# Exploring a minibinder for the CGGC domain-containing protein

The target was the CGGC domain-containing protein.

Target sequence: MNSKTKIGIIICDRYRRCAGGKCFRAMKSKEGAFSRYTDTELELVGFTSCDGCPGGNIEYAGEEMVRNGAEVIHLATGLVVGYPPCPHINTFKTFLEKRYQLTVVVGTHPIPKKYLDMHTDLGTWENPDWKPLVAPTMSDEATRASYN

Starting binder sequence: GDDEFFRFAKEVIKKFSPEERERFKKMVKYNLMAFERGVSDAKSDAVGSLRYFMRDPISKETARELESMSKEEVLRLLEKLEKYLQ

All structures and binding outcomes here are in silico predictions from a model of the interface, not measurements.

## Round 1: R55M

The starting design served as the first reference. R55M replaced binder Arg55, on helix 3, which only grazed target Cys53. Predicted affinity decreased, and the replacement was dropped. The model could not place the variant with confidence, and the arginine's marginal contact did not explain the loss.

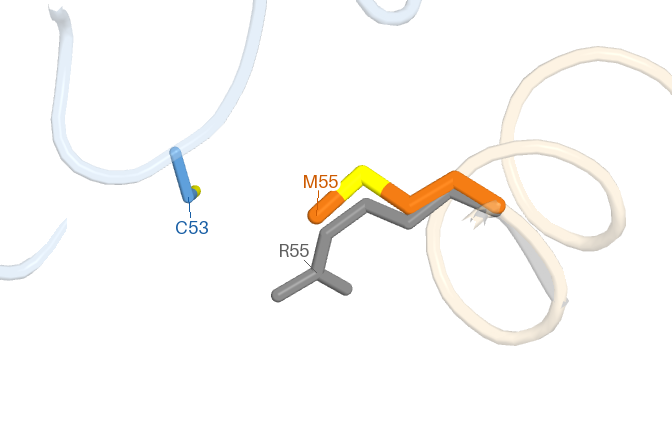
R55M near target Cys53, with the variant laid onto the earlier design's pose, the old side chain in gray, the new one in orange and the target in blue. The close-ups each come from a single predicted structure, whose polar contacts are dashed; the description keeps to bonds found in a majority of the models.

## Round 2: E67I

Binder Glu67, on helix 4, formed a salt bridge with target Arg17, and E67I exchanged it for a branched hydrophobic residue. The variant underperformed in silico and was set aside. Ile67 found no lasting partner, while binder Lys29 lost contact with target Leu122 and binder Met33 with target Asp121. Removing the charge pair probably contributed to the result.

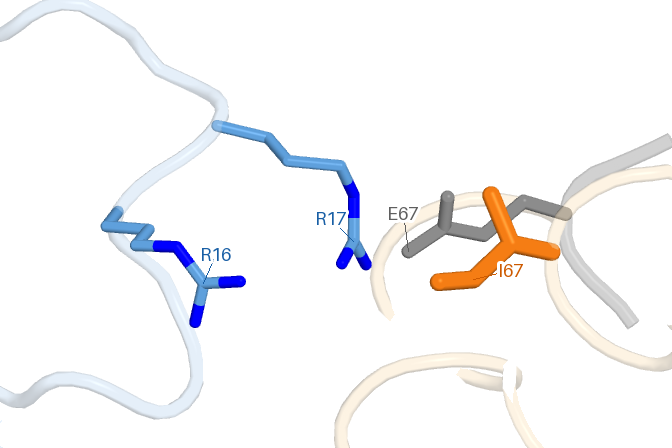
E67I beside target Arg16 and Arg17.

## Round 3: E67W

E67W put a large aromatic ring in place of the same binder glutamate, the partner of target Arg17. By the model, this design was less likely to bind, so the reference stood. No reliable pose emerged, although tryptophan's lack of a negative charge offered a plausible reason.

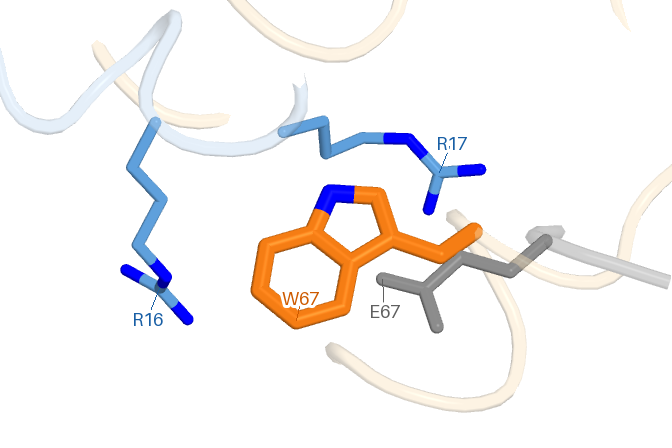
E67W with target Arg16 and Arg17.

## Round 4: E67R

E67R reversed the charge that binder Glu67 presented to target Arg17. The result was a predicted loss, and the glutamate stayed. The variant's placement was uncertain, but a positive side chain would be expected to repel the arginine that glutamate had attracted.

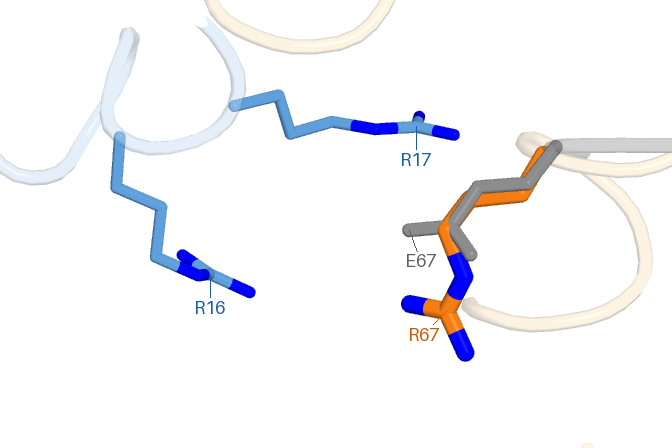
Target Arg16 and Arg17 near the E67R replacement.

## Round 5: S44T

On helix 3, binder Ser44 made a hydrogen bond involving the backbone with target Arg17. S44T kept the hydroxyl and added a methyl group. Predicted affinity was essentially unchanged, and the reference kept its serine.

Thr44 only brushed target Arg14 and Arg17. Binder Asp45 gained packing against target Tyr15, binder Arg51 formed a salt bridge with target Asp13, and binder Tyr52 traded target Arg14 for Pro87. These gains and losses may have cancelled out.

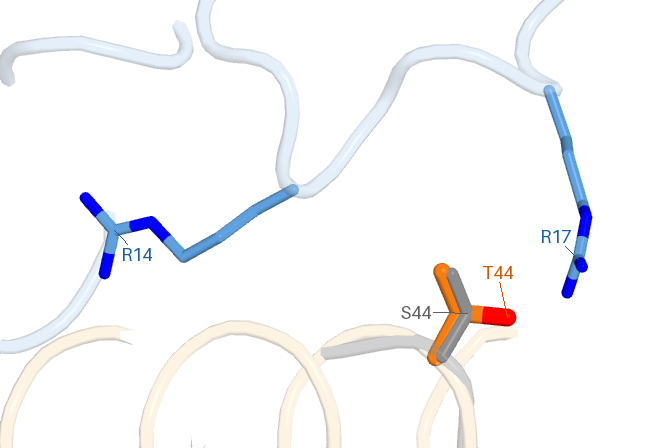
S44T near target Arg14 and Arg17, with the old binder laid onto the new pose.

## Round 6: Y52R

Binder Tyr52, on helix 3, rested against target Arg14, Cys53 and Pro84. Y52R swapped its ring for a flexible, positively charged chain. Predicted affinity decreased sharply, and the replacement was rejected. The model settled on no dependable arrangement. Arginine probably lacked the broad packing surface that suited the cysteine and proline, and it may also have been repelled by target Arg14.

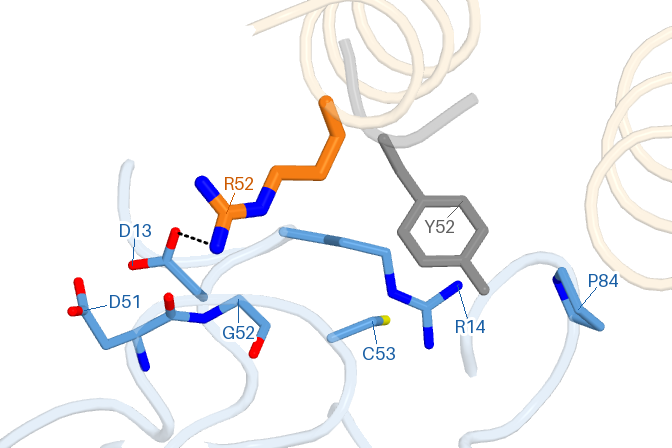
Y52R among target Asp13, Arg14, Asp51, Gly52, Cys53 and Pro84.

## Round 7: K29M

K29M removed the charge from binder Lys29, a helix 2 residue lying against target Leu122. The model rated the variant less likely to bind, leaving the reference as it was. There was no trustworthy pose to inspect. Methionine ordinarily packs well with leucine, so the original contact left this result unexplained.

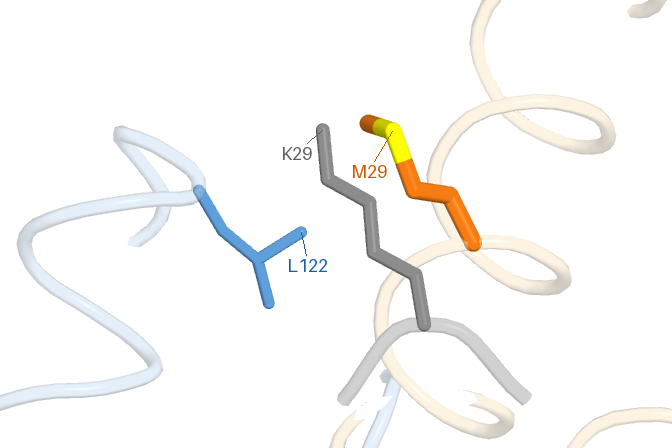
K29M next to target Leu122.

## Round 8: Y30L

Binder Tyr30, on helix 2, sat among target Tyr83, Met118, His119 and Leu122. Y30L substituted a smaller, nonaromatic hydrophobic residue. A predicted loss followed, and tyrosine was retained.

Leu30 no longer reached His119, though it kept the other partners. Binder Lys29, Met33 and Asp45 also lost their packing against target Leu122, Asp121 and Tyr115, respectively. Leucine seemed to fill this pocket less well than a flat ring.

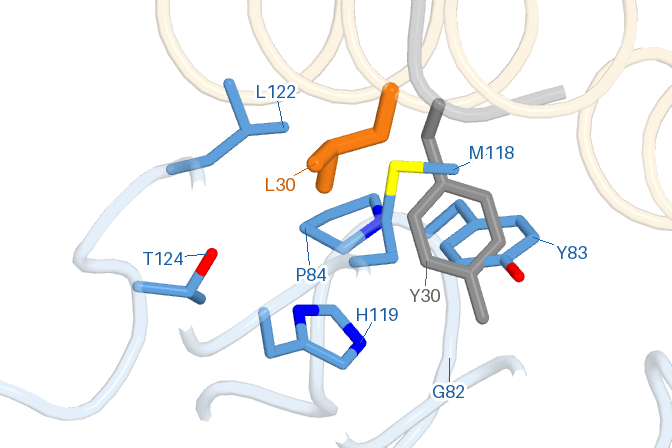
Y30L amid target residues including Tyr83, Met118, His119 and Leu122.

## Round 9: Y30E

Y30E introduced a carboxylate where binder Tyr30 met target Tyr83, Met118, His119 and Leu122. This design underperformed the reference in silico and was not kept. Its binding geometry could not be modelled confidently. Giving up the ring and bringing a charge into largely nonpolar surroundings were both likely costs.

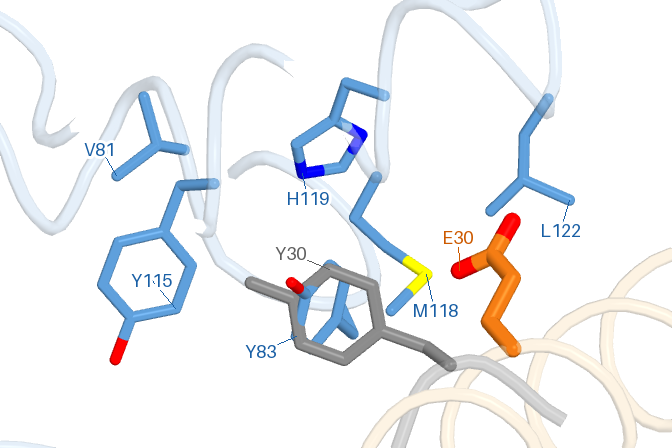
Y30E with target Val81, Tyr83, Tyr115, Met118, His119 and Leu122.

## Round 10: E67A

E67A trimmed binder Glu67, which paired with target Arg17, to a methyl side chain. Predicted affinity fell, so the reference held. Ala67 made no persistent target contact, and the contacts of binder Lys29 with target Leu122 and binder Met33 with target Asp121 again disappeared. Small, branched, aromatic and positive replacements had all fared worse here, suggesting that the negative charge itself mattered.

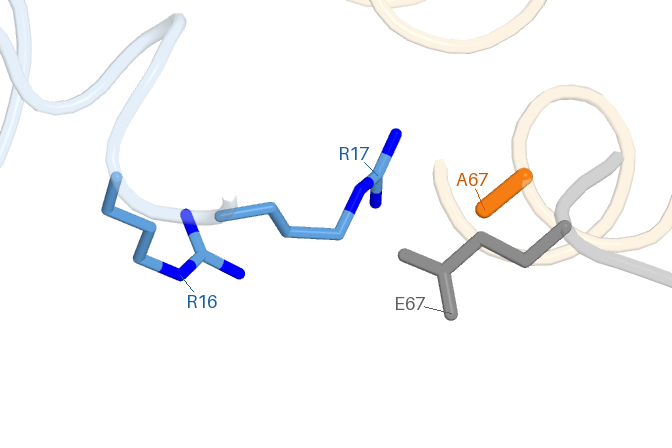
E67A alongside target Arg16 and Arg17.

## Round 11: M27A

Binder Met27, on helix 2, leaned against target Tyr83, and M27A shortened it to alanine. The variant outperformed the starting design in silico and became the reference.

Ala27 still touched Tyr83. Elsewhere, binder Arg51 gained a salt bridge with target Asp13 and a hydrogen bond to its backbone, while binder Glu67 gained a salt bridge with target Arg16. The smaller side chain may have let the binder settle around Tyr83 in a way that aligned these distant polar groups.

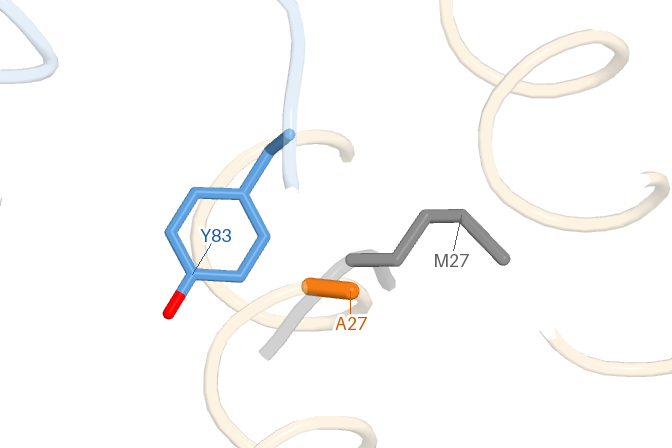
M27A beside target Tyr83.

## Round 12: R23E

R23E reversed the charge of binder Arg23, a helix 2 residue in only glancing contact with target Tyr83. Predicted affinity increased, and the replacement joined M27A in the reference. Glu23 formed a hydrogen bond with Tyr83. A carboxylate is a good acceptor for a tyrosine hydroxyl, so this more specific interaction plausibly accounted for the gain.

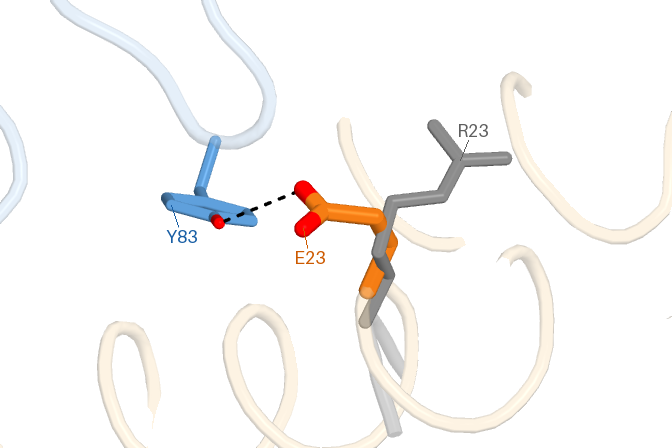
R23E next to target Tyr83.

## Round 13: Y30F

In the reference, binder Tyr30 hydrogen-bonded to the backbone of target Val81 and nestled against Tyr83, Met118, His119 and Leu122. Y30F removed only its hydroxyl. By the model, the variant was more likely to bind, and Y30F was carried forward with M27A and R23E.

Phe30 gave up the hydrogen bond but preserved the packing and added target Gly82. The hydroxyl may have cost more to bury than its bond repaid, or it may have kept the ring from seating fully.

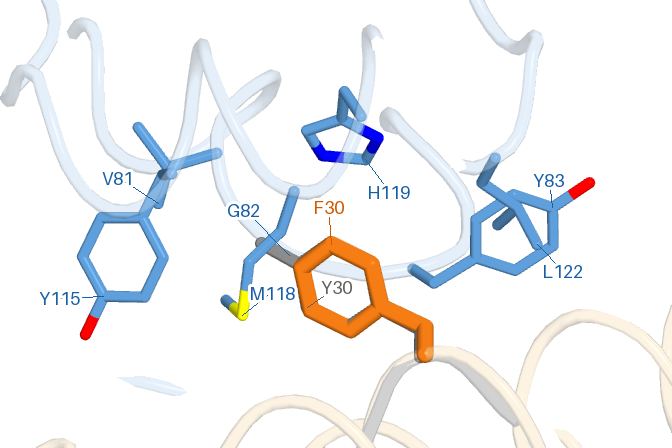
Y30F among target Val81, Gly82, Tyr83, Tyr115, Met118, His119 and Leu122.

## Round 14: S49I

Binder Ser49, on helix 3, made a hydrogen bond to the backbone of target Tyr83. S49I replaced it with a bulkier, nonpolar residue. This brought a predicted loss, and serine remained.

Ile49 merely skimmed target Arg14 and Tyr83, and binder Arg51 lost its hydrogen bond and salt bridge to target Asp13. New packing of binder Phe30 against target Tyr115, and of binder Met33 against target Leu122, apparently could not make up for the missing polar interactions.

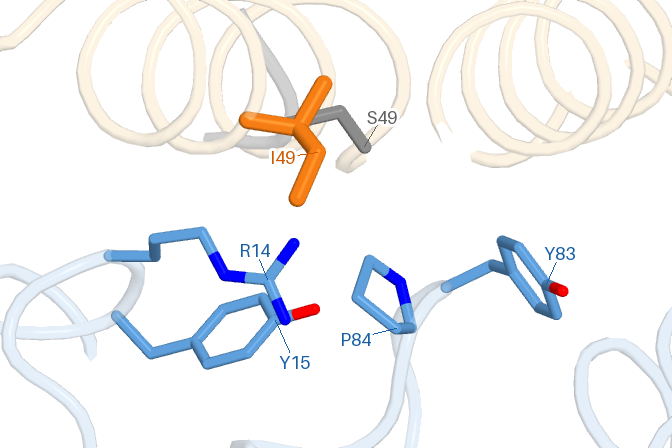
S49I with target Arg14, Tyr15, Tyr83 and Pro84.

## Round 15: F30S

F30S placed a small polar residue where binder Phe30 contacted target Gly82, Tyr83, Met118, His119 and Leu122. The model judged this variant far less likely to bind, and it was discarded.

Ser30 touched only Tyr83, and binder Glu23 and Lys26 both lost their hold on that residue. Binder Asp41 gained a hydrogen bond to target Tyr115, and binder Asp45 met target Tyr15 and Tyr83. Leaving the pocket mostly empty probably outweighed those additions.

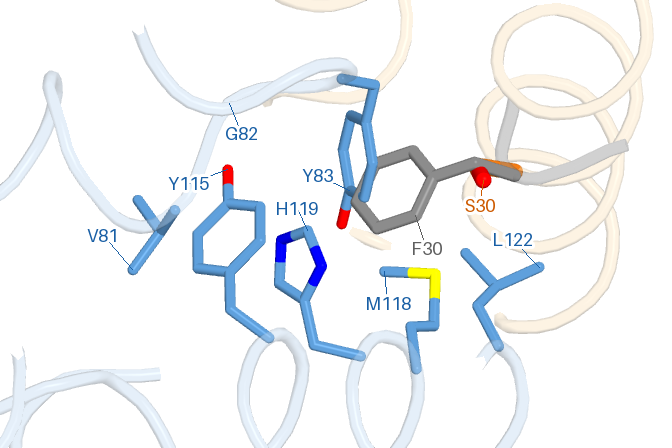
F30S amid target residues including Gly82, Tyr83, Met118, His119 and Leu122.

## Round 16: F30W

F30W enlarged the binder ring that lay among target Gly82, Tyr83, Met118, His119 and Leu122. The predicted loss was large, so phenylalanine stayed.

Trp30 kept all those neighbors, reached target Tyr115 and hydrogen-bonded to His119, while binder Met33 picked up target Leu122. However, binder Glu23 lost its packing against target Tyr83, and binder Arg51 its hydrogen bond to the backbone of target Asp13. The contacts alone did not explain so steep a drop. The larger ring may have crowded the pocket and strained the fit elsewhere.

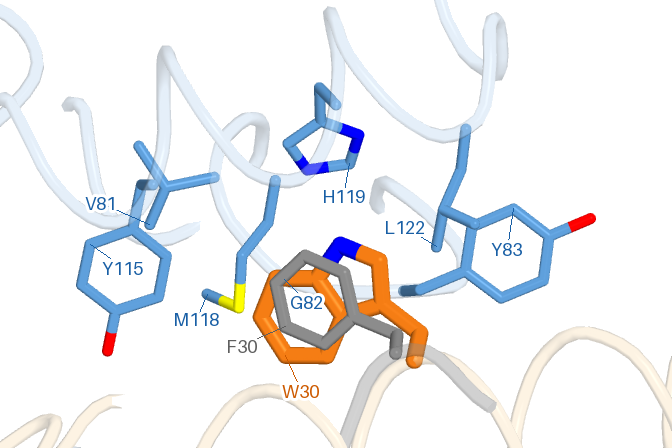
F30W with nearby target residues including Tyr83, Tyr115, Met118 and His119.

## Round 17: A34L

Binder Ala34, on helix 2, sat against target Met118, and A34L extended its hydrophobic side chain. The variant underperformed by a wide margin in silico, and the reference was unchanged. Leu34 touched target Tyr115 as well as Met118, so no lost contact accounted for the result. One possibility was that alanine allowed a close approach between helices that leucine hindered.

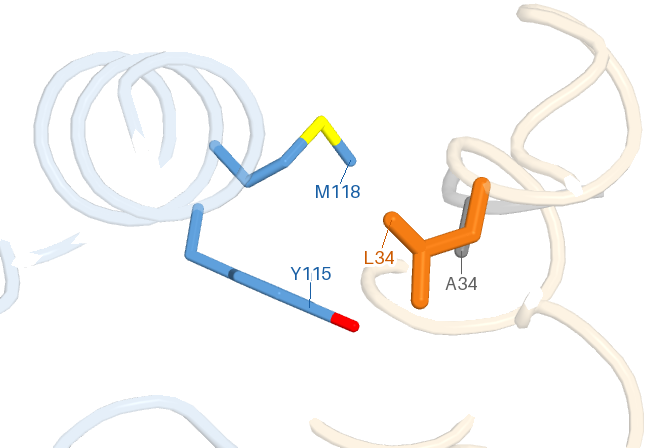
A34L beside target Tyr115 and Met118.

## Round 18: F30M

F30M substituted a flexible hydrophobic chain for the binder ring contacting target Gly82, Tyr83, Met118, His119 and Leu122. Predicted affinity decreased greatly, and the replacement was not adopted.

Met30 lost Gly82 and Met118, and the binder shifted on the target. Binder Asp41 and Asp45 gained contacts with target Tyr15, and binder Ser44 with the backbone of target Arg14. Meanwhile, binder Glu23 and Ala34 stopped packing against target Tyr83 and Met118, respectively, and Asp45 lost its hydrogen bond to target Tyr115. The pocket seemed to need the ring's shape as well as its hydrophobicity.

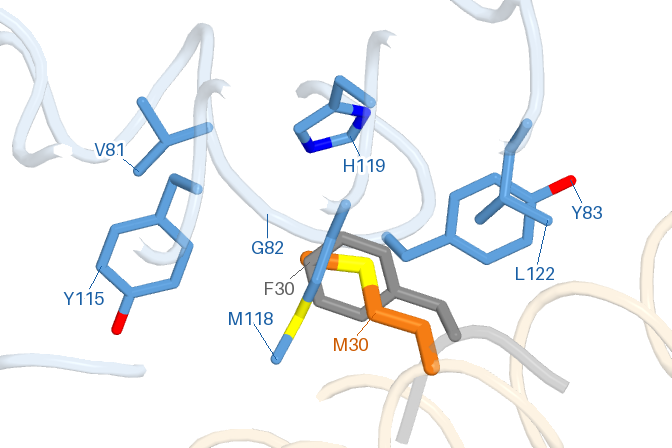
F30M among target residues including Gly82, Tyr83, Met118, His119 and Leu122.

## The best design

The highest-ranked variant was the reference from round 13, carrying R23E, M27A and Y30F. By the model, it was far more likely to bind than the starting design, and its interface was predicted with confidence.

Final binder sequence: GDDEFFRFAKEVIKKFSPEEREEFKKAVKFNLMAFERGVSDAKSDAVGSLRYFMRDPISKETARELESMSKEEVLRLLEKLEKYLQ

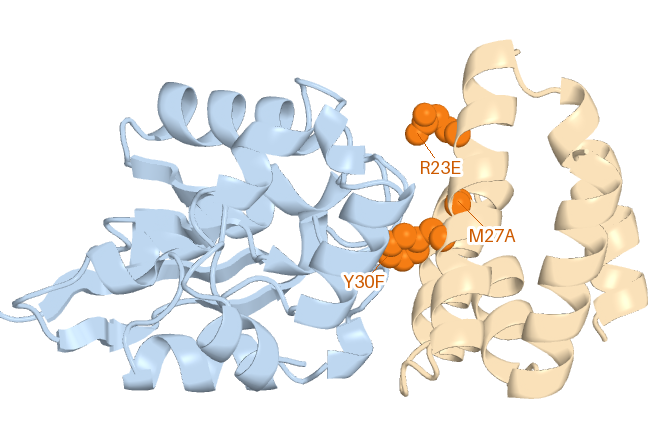
The whole final complex, with the target in pale blue, the binder in pale orange and the side chains that differ from the start as orange spheres.

## What the predictions favored

Binder helix 2 carried much of the modelled interface. At position 30, the predictions favored phenylalanine, seated among target Gly82, Tyr83, Met118, His119 and Leu122. Around it they preferred alanine at position 27 against target Tyr83, alanine at 34 against target Met118, and a hydrogen-bonding glutamate at 23. Lysine was preferred to methionine at 29, for unclear reasons.

On binder helix 3, the predictions favored an aromatic Tyr52 against target Cys53, Pro84 and Pro87, a small polar Ser49 bonded to the backbone of target Tyr83, and arginine over methionine at 55. On helix 4, they favored a negative charge at 67, facing target Arg16 and Arg17. Salt bridges from binder Arg37 to target Asp121 and from binder Arg51 to target Asp13 also appeared in the final model, though neither was tested directly.

The predictions argued against replacing the ring at binder position 30 with anything smaller, larger, charged or more flexible. They also disfavored added bulk at 34 or 49, arginine at 52 and loss of the acid at 67. Overall, well-matched size and paired polar groups appeared to matter more to predicted binding than extra contacts did.